Q: What is the target?

A: A thioesterase superfamily protein from Oscillospiraceae. Every structure and outcome here is a computed prediction, not a measurement.

Q: Here is the target: MKLRPYSRRVYYYETDKMGIVHHSNYIRWFEEARVDLIEQAGLPFQLVEEEGLMTPVLSAECEYKLPFKFGDVFIVKAYIPDFGGARFSVTYEVYDQAGNLHCTGKTTHCFVDMDMRPVRIKKTHPHVYEVYDEICRSTEELYDE

And the starting 91-residue minibinder: GYRVDEEPAEYENESGDRRLSAMIVLYDEDDDPDDNDELPIAIYQQPDGSLLVVAGYDADGEDTDERDAALLAVAQRIADERGLPLVMAEQ

Modelled complex:
């Protein structure tokens, strides 16, 4: 599997008066990158919703190394290093265009239905299981050029 | 064979009538790590503050397999040990 990292410019509203990105926006960038990763892998967000499946965030952590400023371009490499069918984790590495690491993060998730009941997806949604499993198995080469 | 791992949670749906309080996962250490089939159990907090156990059992499945039976047995044990009701996703 060969995917593209998520990337865009920093928006003005993400920054303070000095043009520095507020730390809370990195969690939103993680979500954007996670959705993009799963869509590129074959699961458009709308398709998963139509099948009545959600993946709530159970925990989030972030380590800030270098700041971003308004107008900068950031690049997020998201990975799914752990997947066992009921839960998964996502790790994130945020780079600038020069390849410097600005931030790392991790989120954890589970699968639930629209009533927030837990879902055994290997049995009920095997096509979803297969996509997450393939992302996990492809971690070391996910973004190779 | 199954092991149990519990993760605290604090996720509330939009209406606020369901709040995930914990995710409990059953897994077999002997499963192929490239072909896992983890079995989920949730602990919900209801609007009145009470808790309940919900097993991740597919209500539309026509076949109950060995893992569904193990999931149900463990969910019932957890419910009994904690003095909580067990609610099945399927009925």

Where do they meet?

A: Mainly along two target stretches, Phe83 to Arg87 and Cys110 to Lys123, which combine exposed backbone, nonpolar side chains and positive charges.

Q: In the first step, do glutamate in place of the binder's Leu39 and phenylalanine in place of its Ala42 improve or spoil binding?

A: They are predicted to spoil it. Leu39 rests against target Arg120, which glutamate hardly reaches. Phe42 adds target Cys110 and Val112 to alanine's Pro118 contact, but binder Met23 loses Cys110 and Pro118, suggesting crowding. The starting design remains the current lead.

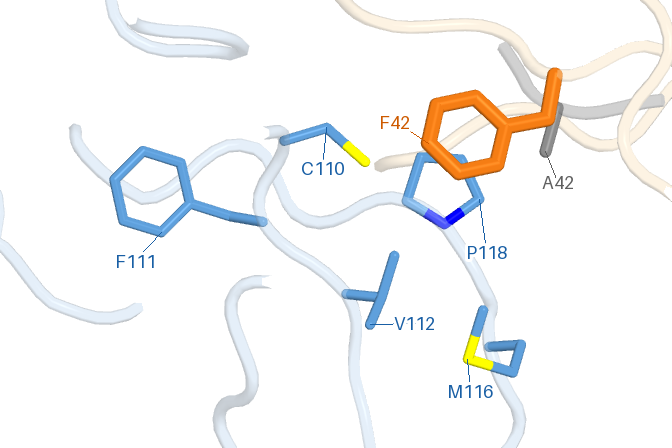
Phenylalanine in place of Ala42 near target Cys110, Val112 and Pro118, with the old side chain gray, the new orange and target residues blue. The close-ups each come from a single predicted structure, whose polar contacts are dashed; the text goes by what most predictions agree on, which may be fewer bonds.

Q: Do methionine in place of Tyr44 and proline in place of Asp65 sacrifice binding strength?

A: No, predicted strength is preserved. Methionine lies against target Met116 and Arg117 without tyrosine's hydrogen bonds to their backbone, and proline gives up a salt bridge to target Arg120. New contacts elsewhere may compensate. Neither is kept.

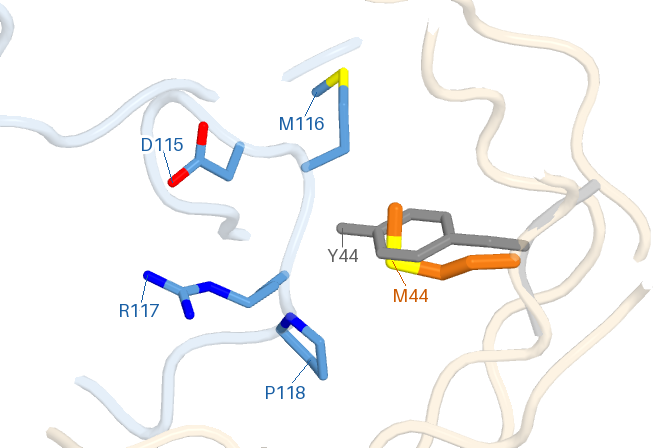
Methionine in place of Tyr44, beside target Met116 and Arg117.

Q: What does lysine in place of Glu38 do?

A: It weakens predicted binding and is dropped. The backbone bond to target Gly84 survives, but the hydrogen bond to Ala86 and salt bridge to Arg87 disappear. A positive charge probably suits this arginine's neighborhood poorly.

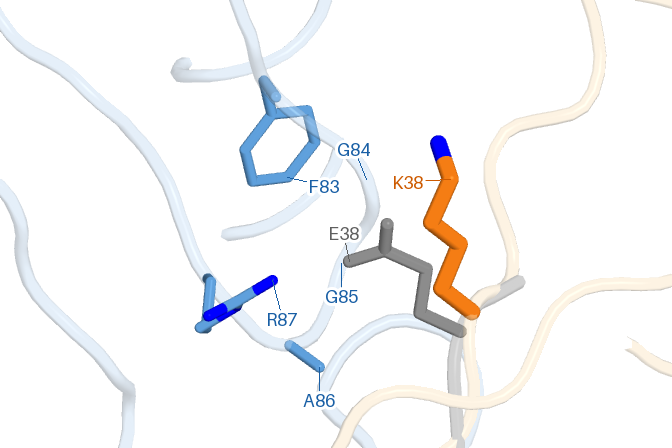
Lysine in place of Glu38, near target Gly84, Ala86 and Arg87.

Q: What's the likely effect of alanine in place of Asp65 with lysine in place of Leu71?

A: Likely a large loss, with no reliable pose. Losing Asp65's bridge to target Arg120 was tolerated earlier, so suspicion falls on lysine. Leu71 has no stable target contact, but may support the binder's helix.

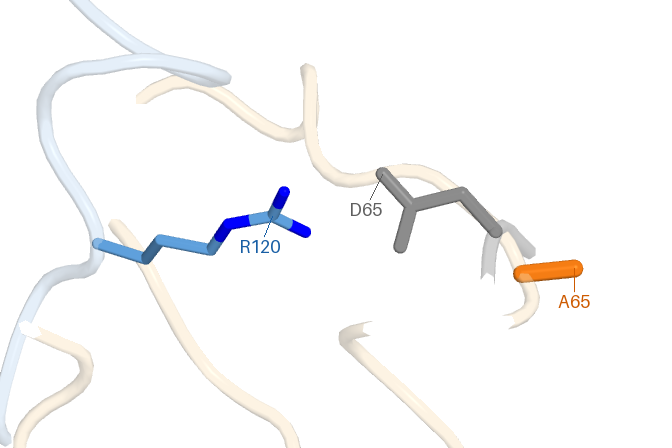
Alanine in place of Asp65, overlaid on the earlier pose near target Arg120.

Q: Does serine in place of Asp58 help or harm?

A: Neither, the predictions suggest. This loop position trades contact with target Thr124 for a hydrogen bond to Lys123, apparently an even exchange. The current lead stands.

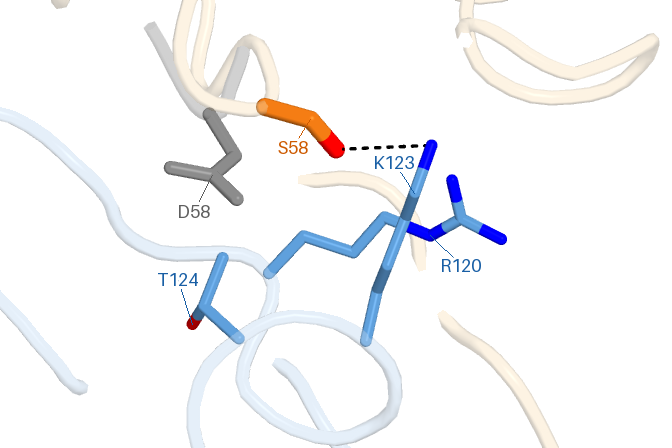
Serine in place of Asp58, near target Lys123 and Thr124.

Q: Do glutamine in place of Asp5 and phenylalanine in place of Ala89 cost any strength?

A: No, modelled strength holds. Glutamine abandons the salt bridge to target Arg87, while phenylalanine settles against target Arg117, which alanine only grazed, and Pro118. The effects may cancel, and neither is kept.

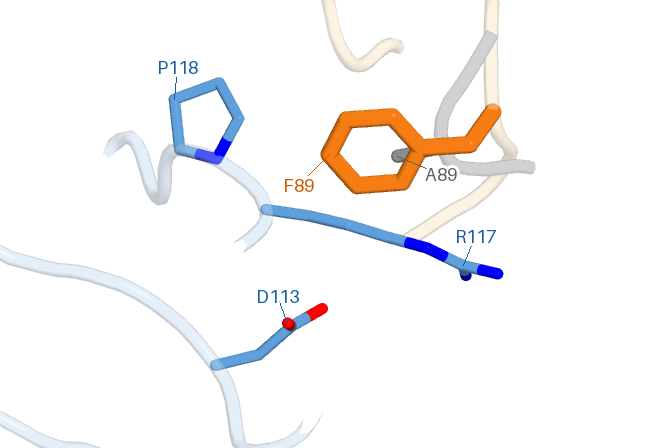
Phenylalanine in place of Ala89, beside target Arg117 and Pro118.

Q: What does serine in place of Met23 do?

A: It greatly weakens predicted binding, leaving no dependable pose. Methionine reaches from a binder strand to target Cys110 and Pro118. Short, polar serine probably leaves that nonpolar patch unfilled.

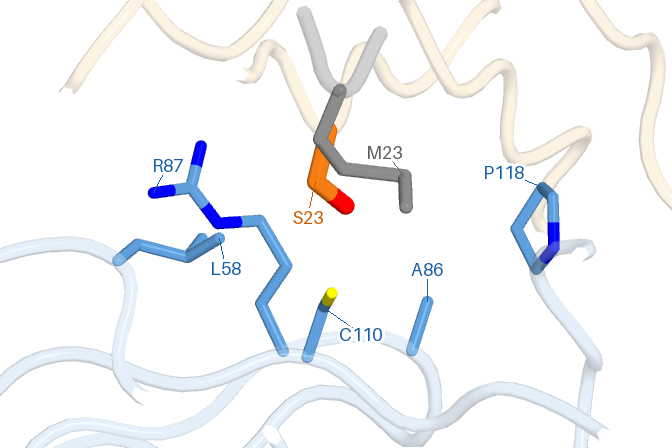
Serine in place of Met23, near target Cys110 and Pro118.

Q: What should we expect from glutamate in place of Asp5 and phenylalanine in place of Tyr27?

A: Likely no real change. Glutamate retains the charge and the bridge to target Arg87, and neither ring at position 27 steadily touches the target. The current lead stays.

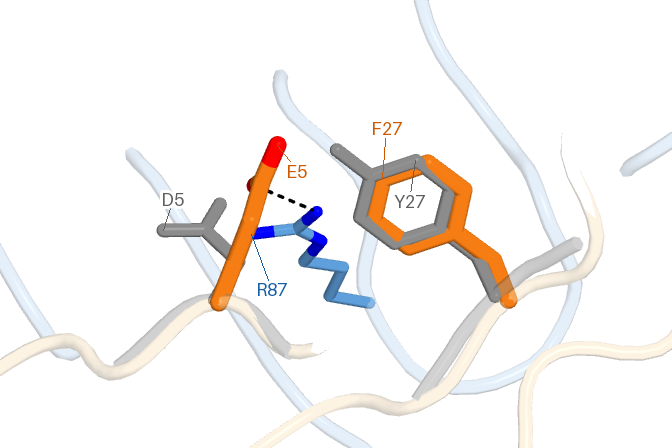
Glutamate in place of Asp5 and phenylalanine in place of Tyr27, with target Arg87.

Q: Do glutamine in place of Asp5 and leucine in place of Asn36 improve or spoil binding?

A: They are predicted to improve it, and this becomes the current lead. Gln5 again loses target Arg87. Leu36 keeps asparagine's contact with target Gly84 and backbone bond to Tyr129, adding a backbone bond to Lys122. Leucine may seat this loop better, though that extra bond also appears in variants with no gain, and neither substitution is tested alone.

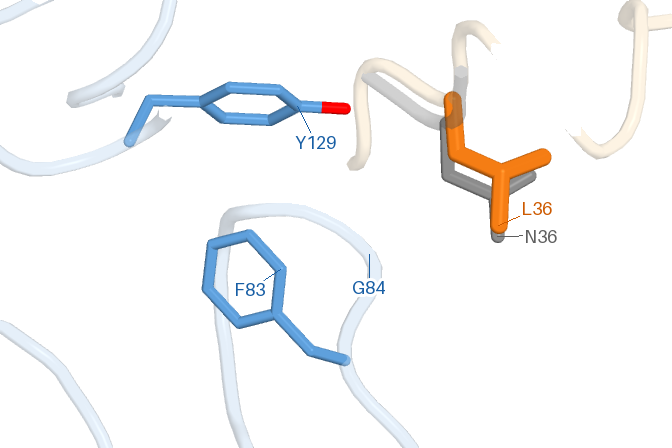
Leucine in place of Asn36, near target Phe83, Gly84 and Tyr129.

Q: Do glycine in place of Glu7 and isoleucine in place of Ala42 sacrifice strength?

A: Yes, a great deal of predicted strength. Glycine removes a salt bridge to target Arg87. Isoleucine still touches target Pro118, but the binder shifts and its Met23 leaves Cys110. The lost charge, a more flexible strand or added bulk could be responsible.

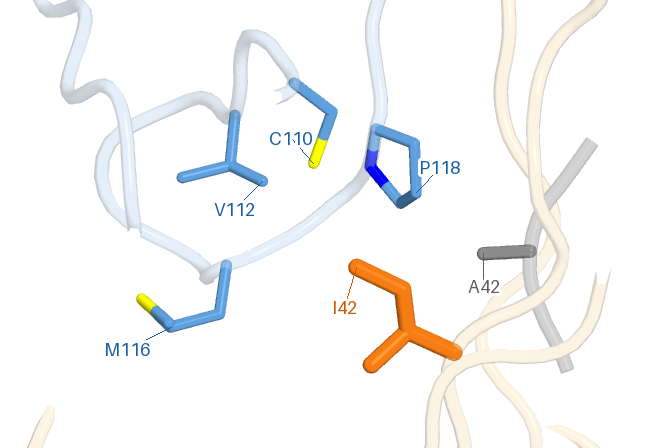
Isoleucine in place of Ala42, near target Cys110, Val112 and Pro118.

Q: What do methionine in place of Leu20 and serine in place of Asp68 do?

A: They sharply weaken modelled binding. Leu20's faint contacts vanish, as do Asp68's salt bridges to target Arg120 and Lys123, and the binder moves. Those bridges plausibly anchor its helix, though methionine may share the blame.

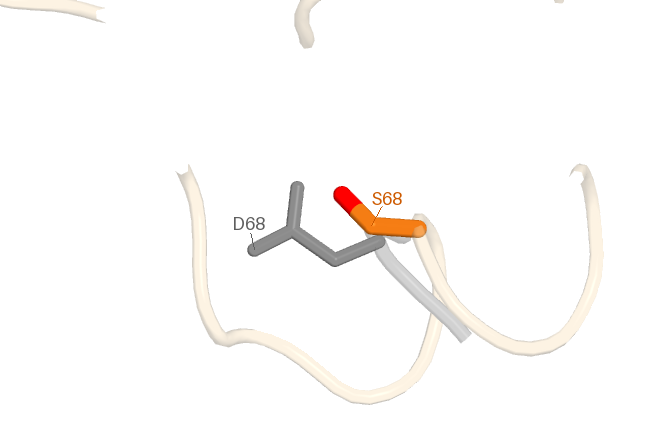
Serine in place of Asp68, with the old binder overlaid on the new pose and no target residue close enough to draw.

Q: What's the likely effect of tyrosine in place of Ala9 and tryptophan in place of Leu39?

A: Likely a large loss, with no trustworthy pose. Ala9 only brushes target Leu58, while Leu39 leans on target Arg120. Either large ring might be hard to accommodate.

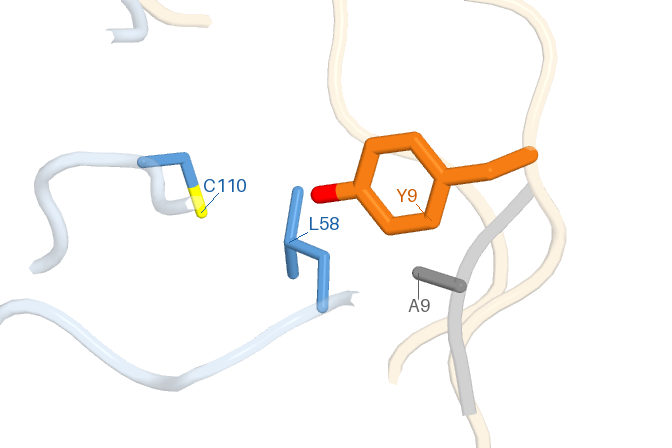
Tyrosine in place of Ala9, overlaid on the earlier pose near target Leu58 and Cys110.

Q: Does isoleucine in place of Tyr44 help or harm?

A: It is predicted to help, and joins the current lead. Isoleucine keeps the contact with target Met116 while giving up a hydrogen bond to its backbone. Binder Arg18 and Val54 gain contacts with target Asp115 and Arg117, respectively. A compact, branched side chain may suit this strand and let its neighbors settle closer.

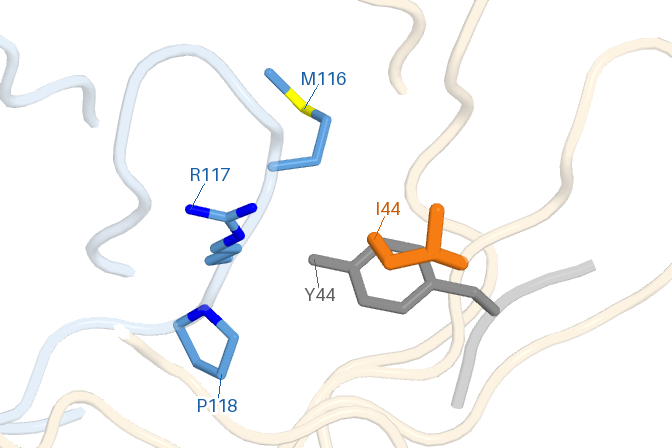
Isoleucine in place of Tyr44, beside target Met116, Arg117 and Pro118.

Q: Does phenylalanine in place of Tyr27, by itself, sacrifice strength?

A: Yes, predicted strength falls steeply, and no reliable pose emerges. Tyr27 scarcely touches target Arg87, so contacts don't explain this. The same substitution was tolerated alongside Glu5 in the starting design, suggesting that context matters.

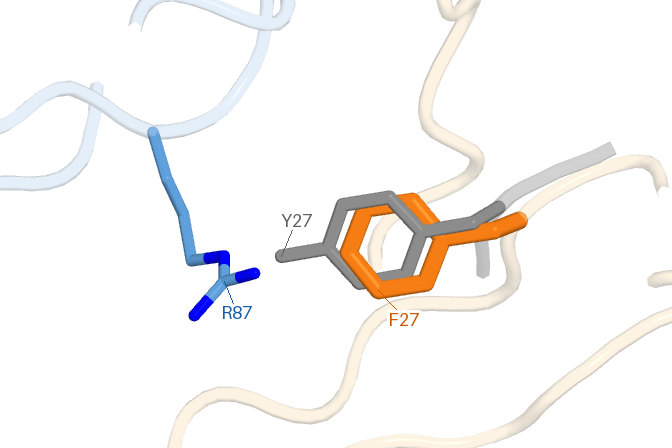
Phenylalanine in place of Tyr27, near target Arg87.

Q: What do glutamate in place of Leu36 and alanine in place of Leu39 do?

A: They greatly weaken computed binding, leaving the pose uncertain. The leucines sit against target Gly84 and Arg120, respectively. Adding charge at one and shrinking the other may strip away useful nonpolar contact.

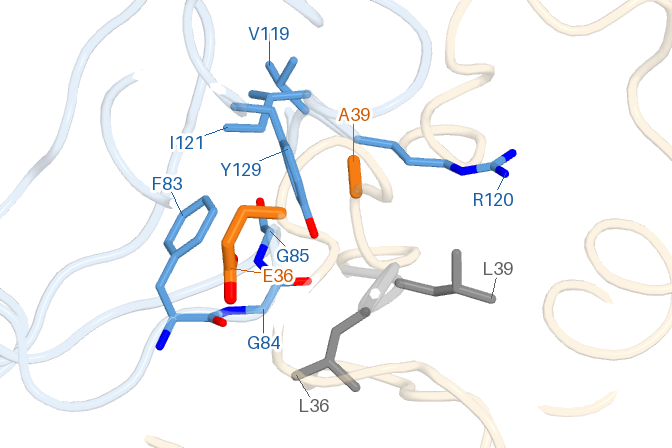
Glutamate in place of Leu36 and alanine in place of Leu39, overlaid on the earlier pose near target Gly84, Arg120 and Tyr129.

Q: What's the likely effect of asparagine in place of Asp37 and proline in place of Ala42?

A: Likely a large loss, without a dependable pose. Neutral asparagine cannot form aspartate's salt bridge to target Arg120, and proline may distort the strand facing target Pro118. Their effects cannot be separated.

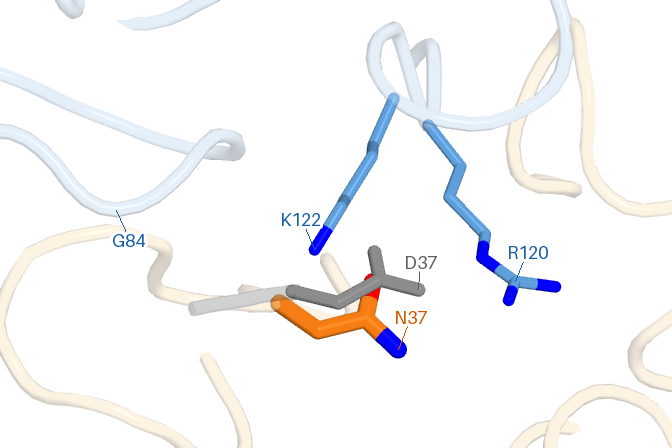
Asparagine in place of Asp37, overlaid on the earlier pose near target Arg120 and Lys122.

Q: Which design comes out best?

A: The one carrying Gln5, Leu36 and Ile44, with a confidently modelled interface and better predicted binding than the start: GYRVQEEPAEYENESGDRRLSAMIVLYDEDDDPDDLDELPIAIIQQPDGSLLVVAGYDADGEDTDERDAALLAVAQRIADERGLPLVMAEQ

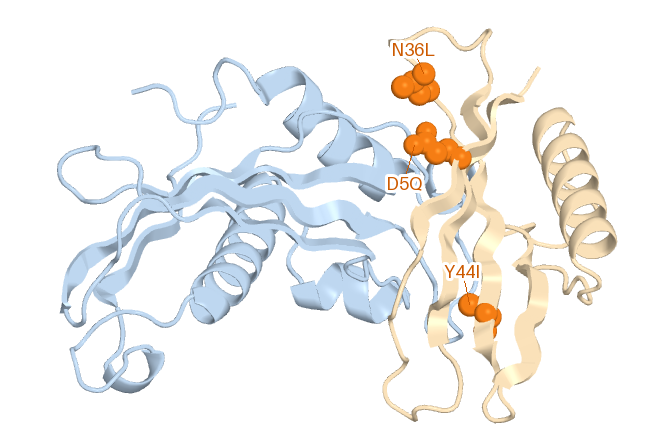
The final complex, with the target pale blue, the binder pale orange and side chains that differ from the start as orange spheres.

Q: What does this target want from a binder?

A: The predictions favor nonpolar contact bordered by acidic side chains. Single substitutions give the clearest evidence: long, nonpolar Met23 against target Cys110 and Pro118, compact Ile44 against target Met116, and acidic Glu38 by the target's Gly84 to Arg87 stretch. Tyr27 also appears worth keeping, for unclear reasons.

Paired substitutions more tentatively support the binder's Leu36, Leu39, Leu71 and small Ala42, plus Glu7 facing target Arg87, and Asp37 and Asp68 facing target Arg120. The salt bridges from binder Asp5 and Asp65 seem dispensable. The predictions argue against a short polar residue at binder position 23, a positive charge at 38 and, less certainly, bulk or proline at 42.